Q: The target is a cell wall hydrolase from Lachnospiraceae: MFLDELVKEEQENDPNISTAVAQERISETDSTNIWWLSCTLYHECRSLNDEAQIAVASVIMNRVKSDKFPNTIFEVLIQPGQYAFVNDEIIWGEPDERAIKNAEYVYWNGSQISENVLFQAEFLQGSGVWKQIDNQYFCYE

The starting minibinder is: QDKEFIGKIIKIVSIALKNIRYAKKEVKKAIKKTDDPETKKKLKKYYKRLDAMEEQALEALEKYEEKMKEAQ

Predicted starting complex, target first:
Amino acid sequence: MFLDELVKEEQENDPNISTAVAQERISETDSTNIWWLSCTLYHECRSLNDEAQIAVASVIMNRVKSDKFPNTIFEVLIQPGQYAFVNDEIIWGEPDERAIKNAEYVYWNGSQISENVLFQAEFLQGSGVWKQIDNQYFCYE
Amino acid sequence: QDKEFIGKIIKIVSIALKNIRYAKKEVKKAIKKTDDPETKKKLKKYYKRLDAMEEQALEALEKYEEKMKEAQ
């Protein structure tokens, strides 16, 4: 989706704002979403390799697009029993540079795994394993 | 979604809001204490990010509180 289309949507949502203000809000939204994603990678899998971090972020993006989950990153992250990071760690510390780079990569390029892969855990879930990376199972719905 | 599920979400969002607001307060203190212009600039940018995170959490809280009313 191009910036011009996003600016139009933002101005439809708040018609009294200028194009410059709308563009700034879109940038802040992207920055905030990347930060949530970065914090999740740092909290959940800072010890895992890049492939695992990219897969974890990809599951989150798959969930955002799925009819079975809410359609914003923050709402996906607050689903009960899914991500514990909304406690102290997300607020107290900055994610490391690797988590930020991996989150940015997935955010801008989209999910790097099959969109049917909706589960990730240290145990099996769903209908079958797409892949095991390190100690994480990535599973189909 | 049932009332128990929605209630868990509201609790999680409420905790997130509390933590964000605490972080905003601490960052504001750090801005006042910092004389280095580059550090102050980074802290002001972080404060603005925390503002945006708070706004997202407040929007989510409002959404799920409305869903709770509908479930009752």
């Amino acid at each position: 989706m191009f910036l011009d289309e996003l600016v139009k949507e933002e101005q439809e949502n708040d018609p009294n704002i200028s194009t410059a203000v709308a563009q700034e809000r879109i940038s802040e939204t992207d920055s905030t979403n990347i930060w949530w994603l970065s914090c999740t990678l740092y909290h959940e899998c800072r010890s895992l390799n890049d492939e695992a971090q990219i897969a974890v972020a990809s599951v989150i993006m798959n969930r955002v697009k799925s009819d079975k989950f809410p359609n914003t990153i923050f709402e996906v992250l607050i689903q009960p029993g899914q991500y514990a990071f909304v406690n102290d760690e997300i607020i107290w510390g900055e994610p490391d540079e690797r988590a930020i780079k991996n989150a940015e990569y997935v955010y801008w390029n989209g999910s790097q795994i099959s969109e049917n892969v909706l589960f990730q855990a240290e145990f099996l879930q769903g209908s079958g394993v797409w892949k095991q990376i390190d100690n994480q199972y990535f599973c189909y719905e | 979604q049932d009332k128990e599920f929605i209630g868990k979400i509201i609790k999680i969002v409420s905790i997130a809001l509390k933590n964000i607001r605490y972080a905003k307060k601490e960052v504001k203190k750090a801005i006042k204490k910092t004389d280095d212009p580059e550090t102050k600039k980074k802290l002001k940018k972080y404060y603005k990010r925390l503002d945006a995170m708070e706004e997202q959490a407040l929007e989510a809280l409002e959404k799920y509180e409305e869903k709770m009313k509908e479930a009752q």

A: All structures and binding effects here are predicted by computation, not measured in a laboratory.

Q: Does arginine in place of the binder's Gln56 make the predicted association less stable?

A: Yes, far less stable. Gln56, on the binder's second helix, rests against the target's Thr32 and hydrogen-bonds to its Trp36. The arginine variant has no reliable modelled pose, so a poor fit for the longer, charged side chain is only an inference. Gln56 stays.

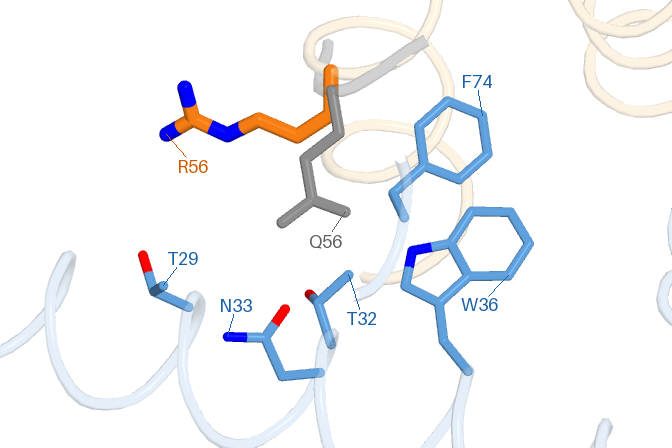
Arginine in place of Gln56, overlaid on the earlier pose near the target's Thr32 and Trp36, with the old side chain gray, the new one orange and target residues blue. The close-ups each come from a single predicted structure, whose polar contacts are dashed; the text counts only contacts that most of the models share.

Q: Characterise the predicted binding outcome of tryptophan in place of Phe5 plus lysine in place of Ile15.

A: Improved binding. Both sit on the first helix. Tryptophan keeps phenylalanine's contact with the target's Pro80, offering it a broader ring. Ile15 only grazes the target's Val86 and Asn87, whereas lysine lies against the polar Asn87. Either mutation could be responsible, and both enter the running best.

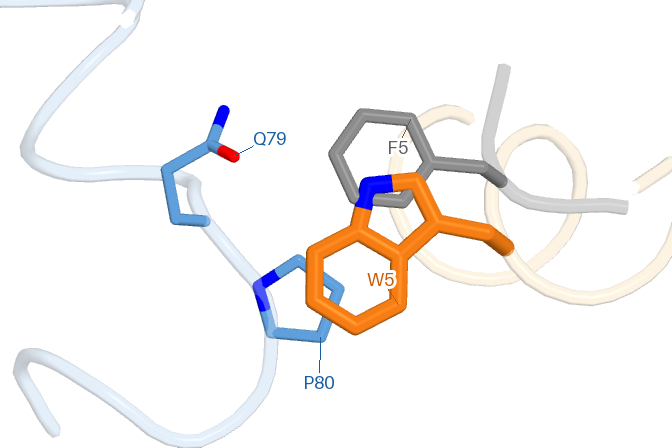
Tryptophan in place of Phe5, beside the target's Gln79 and Pro80.

Q: Does glutamate in place of Arg49 make this a weaker predicted binder?

A: Yes, much weaker. On the second helix, Arg49 lies against the target's Trp35, an aromatic surface that suits a long, positive side chain. Glutamate trades this for a hydrogen bond to the target's Ser31, and may be repelled by its Glu28. The binder's Lys48 also loses its salt bridge to Glu28. Arg49 stays.

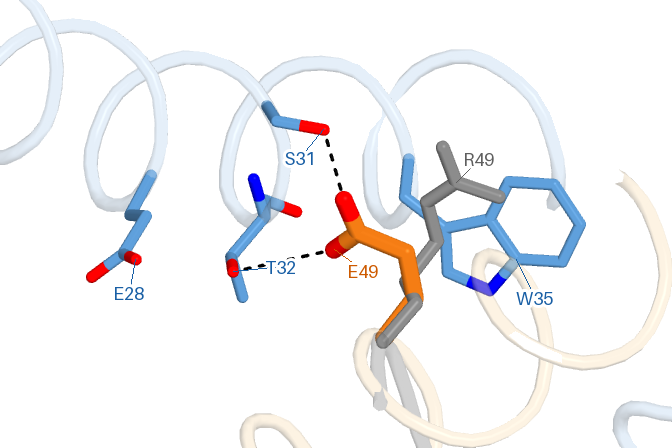
Glutamate in place of Arg49, near the target's Glu28, Ser31 and Trp35.

Q: Any binding benefit from threonine in place of Ala60?

A: Yes, a predicted benefit. Both residues touch the target's Phe74 from the second helix, but the larger threonine may cover the ring better. The Lys48 salt bridge disappears here too, so it seems dispensable. Thr60 joins the running best.

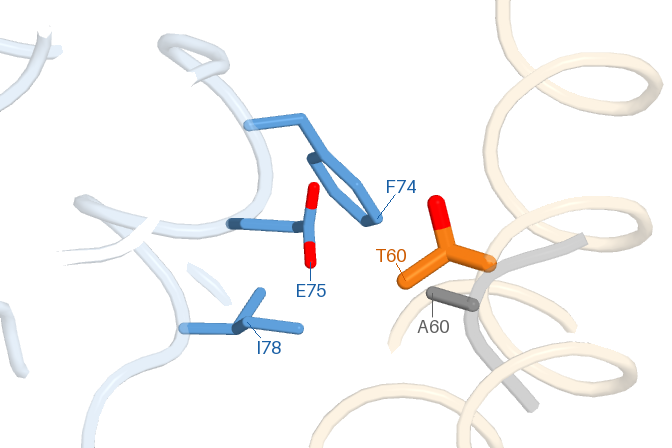
Threonine in place of Ala60, beside the target's Phe74, Glu75 and Ile78.

Q: Weaker or stronger: the binder with valine in place of Ala16?

A: Stronger, in the prediction. Ala16, on the first helix, hardly reaches the target's Val86, Asn87 and Ile91. Valine contacts the target's Phe74, and its extra methyl groups plausibly fill a hydrophobic gap. It is carried forward.

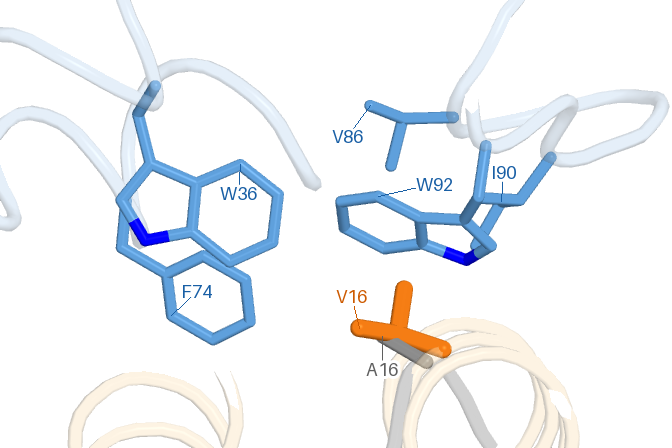
Valine in place of Ala16, among the target's Trp36, Phe74, Val86 and Trp92.

Q: Does lysine in place of Val16, with histidine in place of Lys42, destabilise the modelled association?

A: Yes, greatly. Lys16 leaves the target's Phe74 for its Trp36 and Val86, hydrogen-bonding to the Val86 backbone. On the second helix, Lys42 only brushes the target's Asp4, and histidine finds no lasting partner. A charge in hydrophobic surroundings is the likelier cost, though the effects can't be separated. Neither is kept.

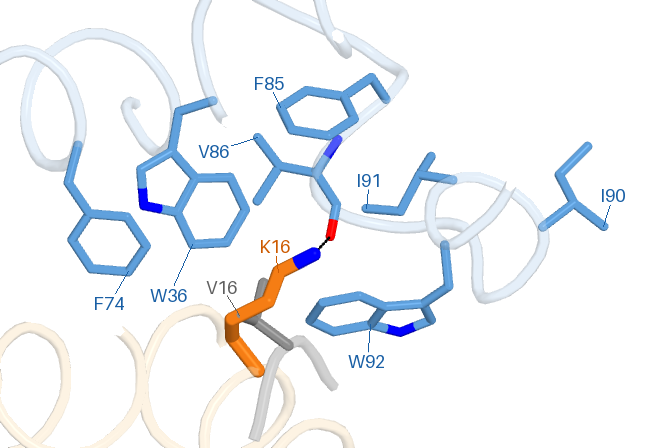
Lysine in place of Val16, near the target's Trp36, Phe74 and Val86.

Q: What is the expected binding outcome of valine in place of Ile12?

A: Essentially unchanged binding. From the first helix, Ile12 touches the target's Ile78 and Pro80. The shorter valine keeps only Ile78, while the binder's Lys15 gains a hydrogen bond to the backbone of the target's Asn87, perhaps compensating. The running best keeps Ile12.

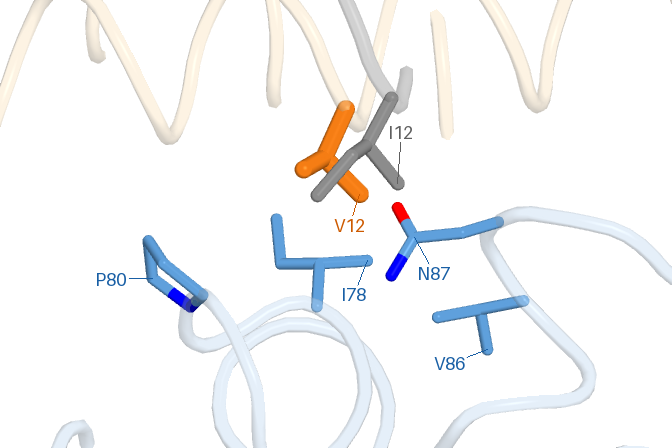
Valine in place of Ile12, near the target's Ile78 and Pro80.

Q: Do threonine in place of Ile12 and glycine in place of Ala52 make a weaker binder?

A: No, predicted binding is about the same. Thr12 gives up the target's Pro80 but keeps its Ile78 and hydrogen-bonds to its Asn87. On the second helix, glycine loses alanine's contact with the target's Glu28 and scarcely meets Thr32. Gains and losses may cancel, and neither mutation is adopted.

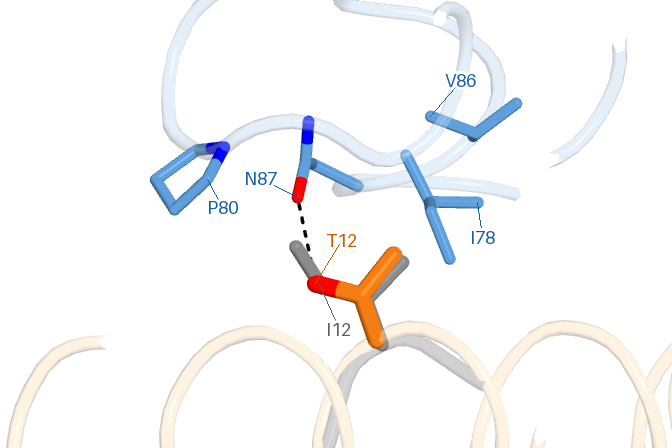
Threonine in place of Ile12, near the target's Ile78, Pro80 and Asn87.

Q: Any benefit from methionine in place of Ile9 together with arginine in place of Tyr64?

A: None. The pair is a large predicted liability. Met9, on the first helix, preserves contact with the target's Ile78 and Pro80. On the second, Tyr64 both presses against the target's Glu75 and hydrogen-bonds to it, while arginine offers a salt bridge instead. Losing the ring's packing or isoleucine's branched shape might matter, but the contacts don't settle which. Both are dropped.

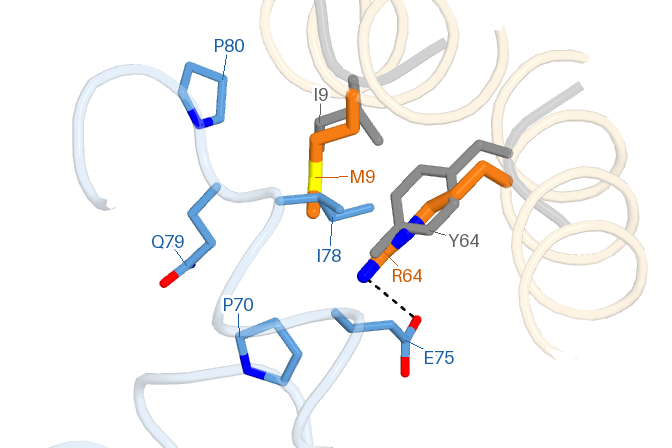
Methionine in place of Ile9 and arginine in place of Tyr64, near the target's Glu75, Ile78 and Pro80.

Q: Weaker or stronger: phenylalanine in place of both Val16 and Arg49?

A: Much weaker, as modelled. Phe16 touches the target's Trp36 as well as Phe74, and Phe49 its Thr32 as well as Trp35. However, the binder's Ile9 comes away from the target's Ile78, and Ala52 from Glu28. The bulky rings may shift the binder, though neither can be blamed alone. The running best stands.

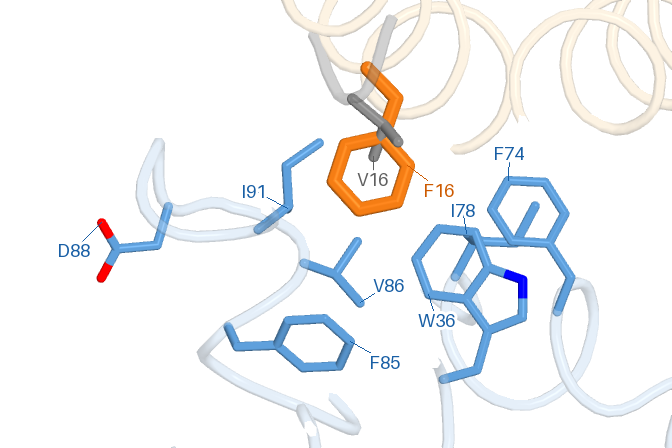
Phenylalanine in place of Val16, near the target's Trp36, Phe74 and Val86.

Q: Does glutamate in place of Val16 make the computed association less stable?

A: Yes, less stable. Glutamate loses the target's Phe74 and only skims its Phe85, Val86 and Asn87, and the binder's Ile9 again leaves Ile78. This lone mutation suggests that the hydrophobic site is a poor home for a carboxylate. Val16 stays.

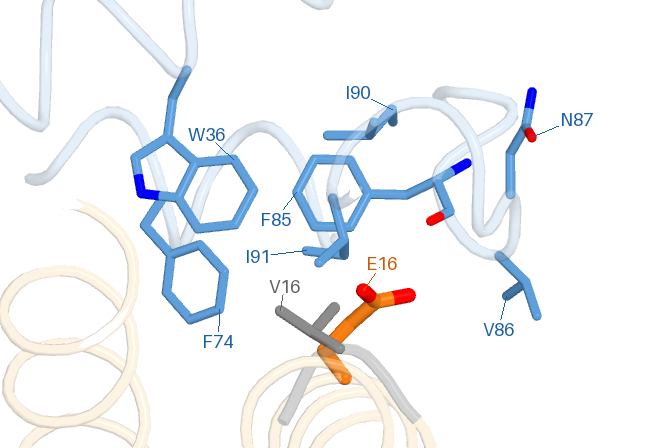
Glutamate in place of Val16, near the target's Phe74, Phe85, Val86 and Asn87.

Q: Characterise the predicted outcome of glutamate in place of Lys8 plus arginine in place of Lys42.

A: Improved binding. On the first helix, Glu8 touches the target's Pro80 just as lysine does. Where Lys42 has almost no contact, arginine lies against the target's Glu94 and forms a salt bridge, and the binder's Tyr46 also meets Glu94. That charge pairing is a plausible cause, though Glu8 may contribute. Both enter the running best.

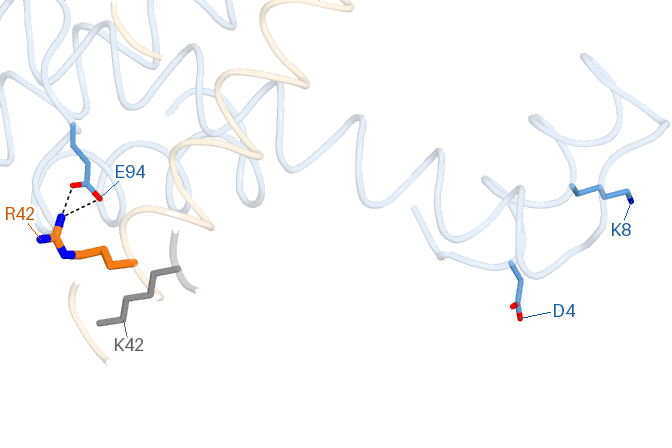
Arginine in place of Lys42, with the target's Asp4, Lys8 and Glu94.

Q: Do glutamine in place of Val16 and leucine in place of Tyr22 weaken predicted binding?

A: Yes, considerably. In the running best, Val16 now nestles among the target's Trp36, Phe74, Val86 and Trp92. Glutamine keeps only Val86, adding a hydrogen bond to its backbone. Further along the first helix, leucine largely loses tyrosine's contact with the target's Ile91. The binder's Ile20 and Met53 also leave Trp92. Lost hydrophobic packing probably matters, with either mutation a possible cause. Neither is kept.

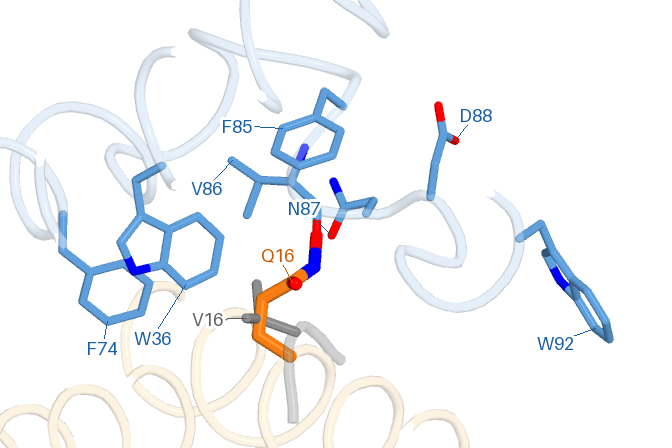
Glutamine in place of Val16, near the target's Trp36, Phe74, Val86 and Trp92.

Q: Any binding benefit from glutamate in place of Thr60?

A: No predicted benefit, and no harm. Glutamate still touches the target's Phe74 and also reaches its Glu75, which the binder's Tyr64 no longer packs against. Its carbon chain may cover Phe74 well enough to offset the nearby like charge. Thr60 stays.

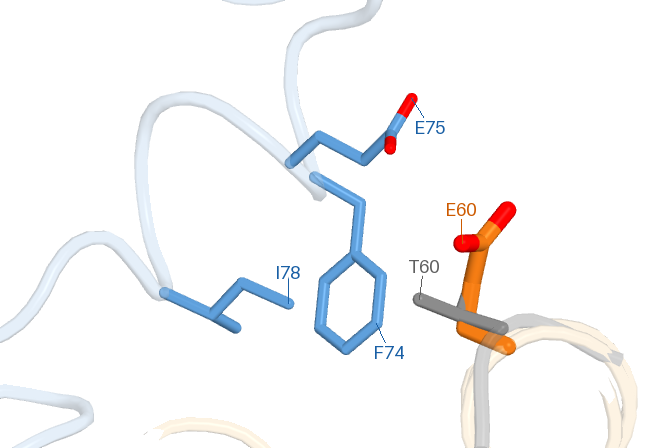
Glutamate in place of Thr60, beside the target's Phe74 and Glu75.

Q: Weaker or stronger: the binder with threonine in place of Arg42?

A: Weaker, by prediction. Short and neutral, threonine loses the salt bridge to the target's Glu94 and makes no steady contact. The binder's Val16 also parts from the target's Trp92, and Tyr46 from Trp35. This supports a role for Arg42 itself, which is retained.

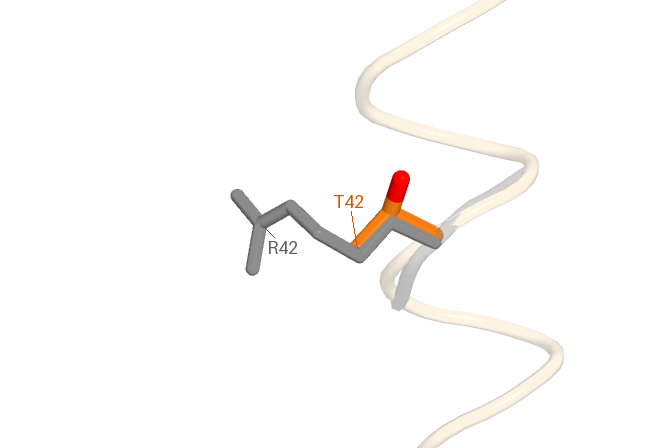
Threonine in place of Arg42, with the old binder overlaid on the new pose and no target residue close enough to draw.

Q: Does glutamate in place of Lys63 make the modelled association less stable?

A: Yes, less stable. Lys63, on the second helix, forms a salt bridge with the target's Glu75, and glutamate replaces that attraction with two neighbouring negative charges. The binder's Val16 also loses the target's Trp36 and Trp92. Unlike Glu60, Glu63 both sacrifices a salt bridge and offers no packing, which may explain the difference. Lys63 stays.

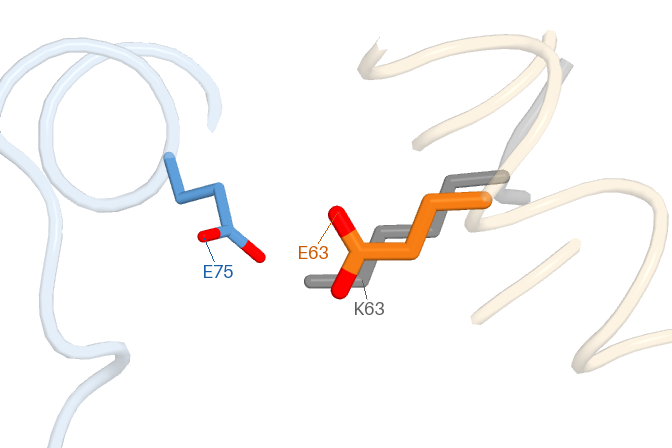
Glutamate in place of Lys63, beside the target's Glu75.

Q: Which design is best overall?

A: The one carrying Trp5, Glu8, Lys15, Val16, Arg42 and Thr60. It has a confidently modelled interface and is predicted to bind far better than the starting design: QDKEWIGEIIKIVSKVLKNIRYAKKEVKKAIKKTDDPETKKRLKKYYKRLDAMEEQALETLEKYEEKMKEAQ

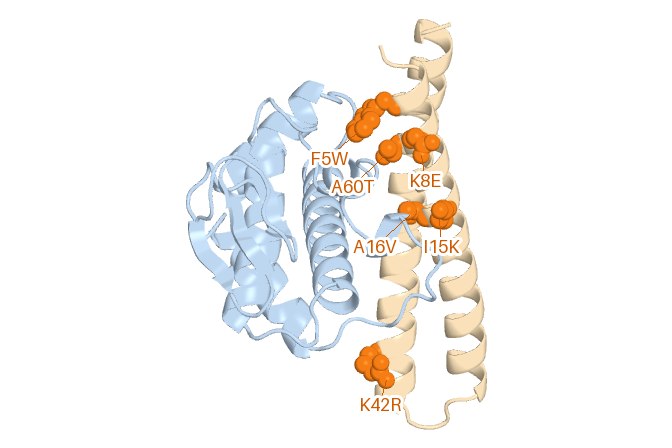
The final complex, with the target pale blue, the binder pale orange and side chains that differ from the start as orange spheres.

Q: What does this target want from a binder?

A: The predictions favor a hydrophobic centre. The binder's position 16 does best with compact valine, facing the target's Trp36, Phe74, Val86 and Trp92. Its Ile20, Leu50 and Met53 also meet Trp92, and position 60 seems to prefer something larger than alanine against Phe74. The binder's Trp5, Ile9, Ile12 and Val13 cover the target's Ile78 and Pro80, with position 12 tolerating smaller residues.

Around that centre, they favor the binder's Arg42 and Lys63 opposite the target's Glu94 and Glu75, Arg49 against Trp35, and Gln56 hydrogen-bonded to Trp36. Tyr22 and Tyr64 are sensible to keep, though each is only replaced alongside another mutation.

They disfavor glutamate at the binder's positions 16, 49 and 63, threonine at 42 and arginine at 56. Paired mutations also caution against lysine, glutamine or phenylalanine at 16. A new hydrogen bond or salt bridge is no assurance of better predicted binding when it displaces packing.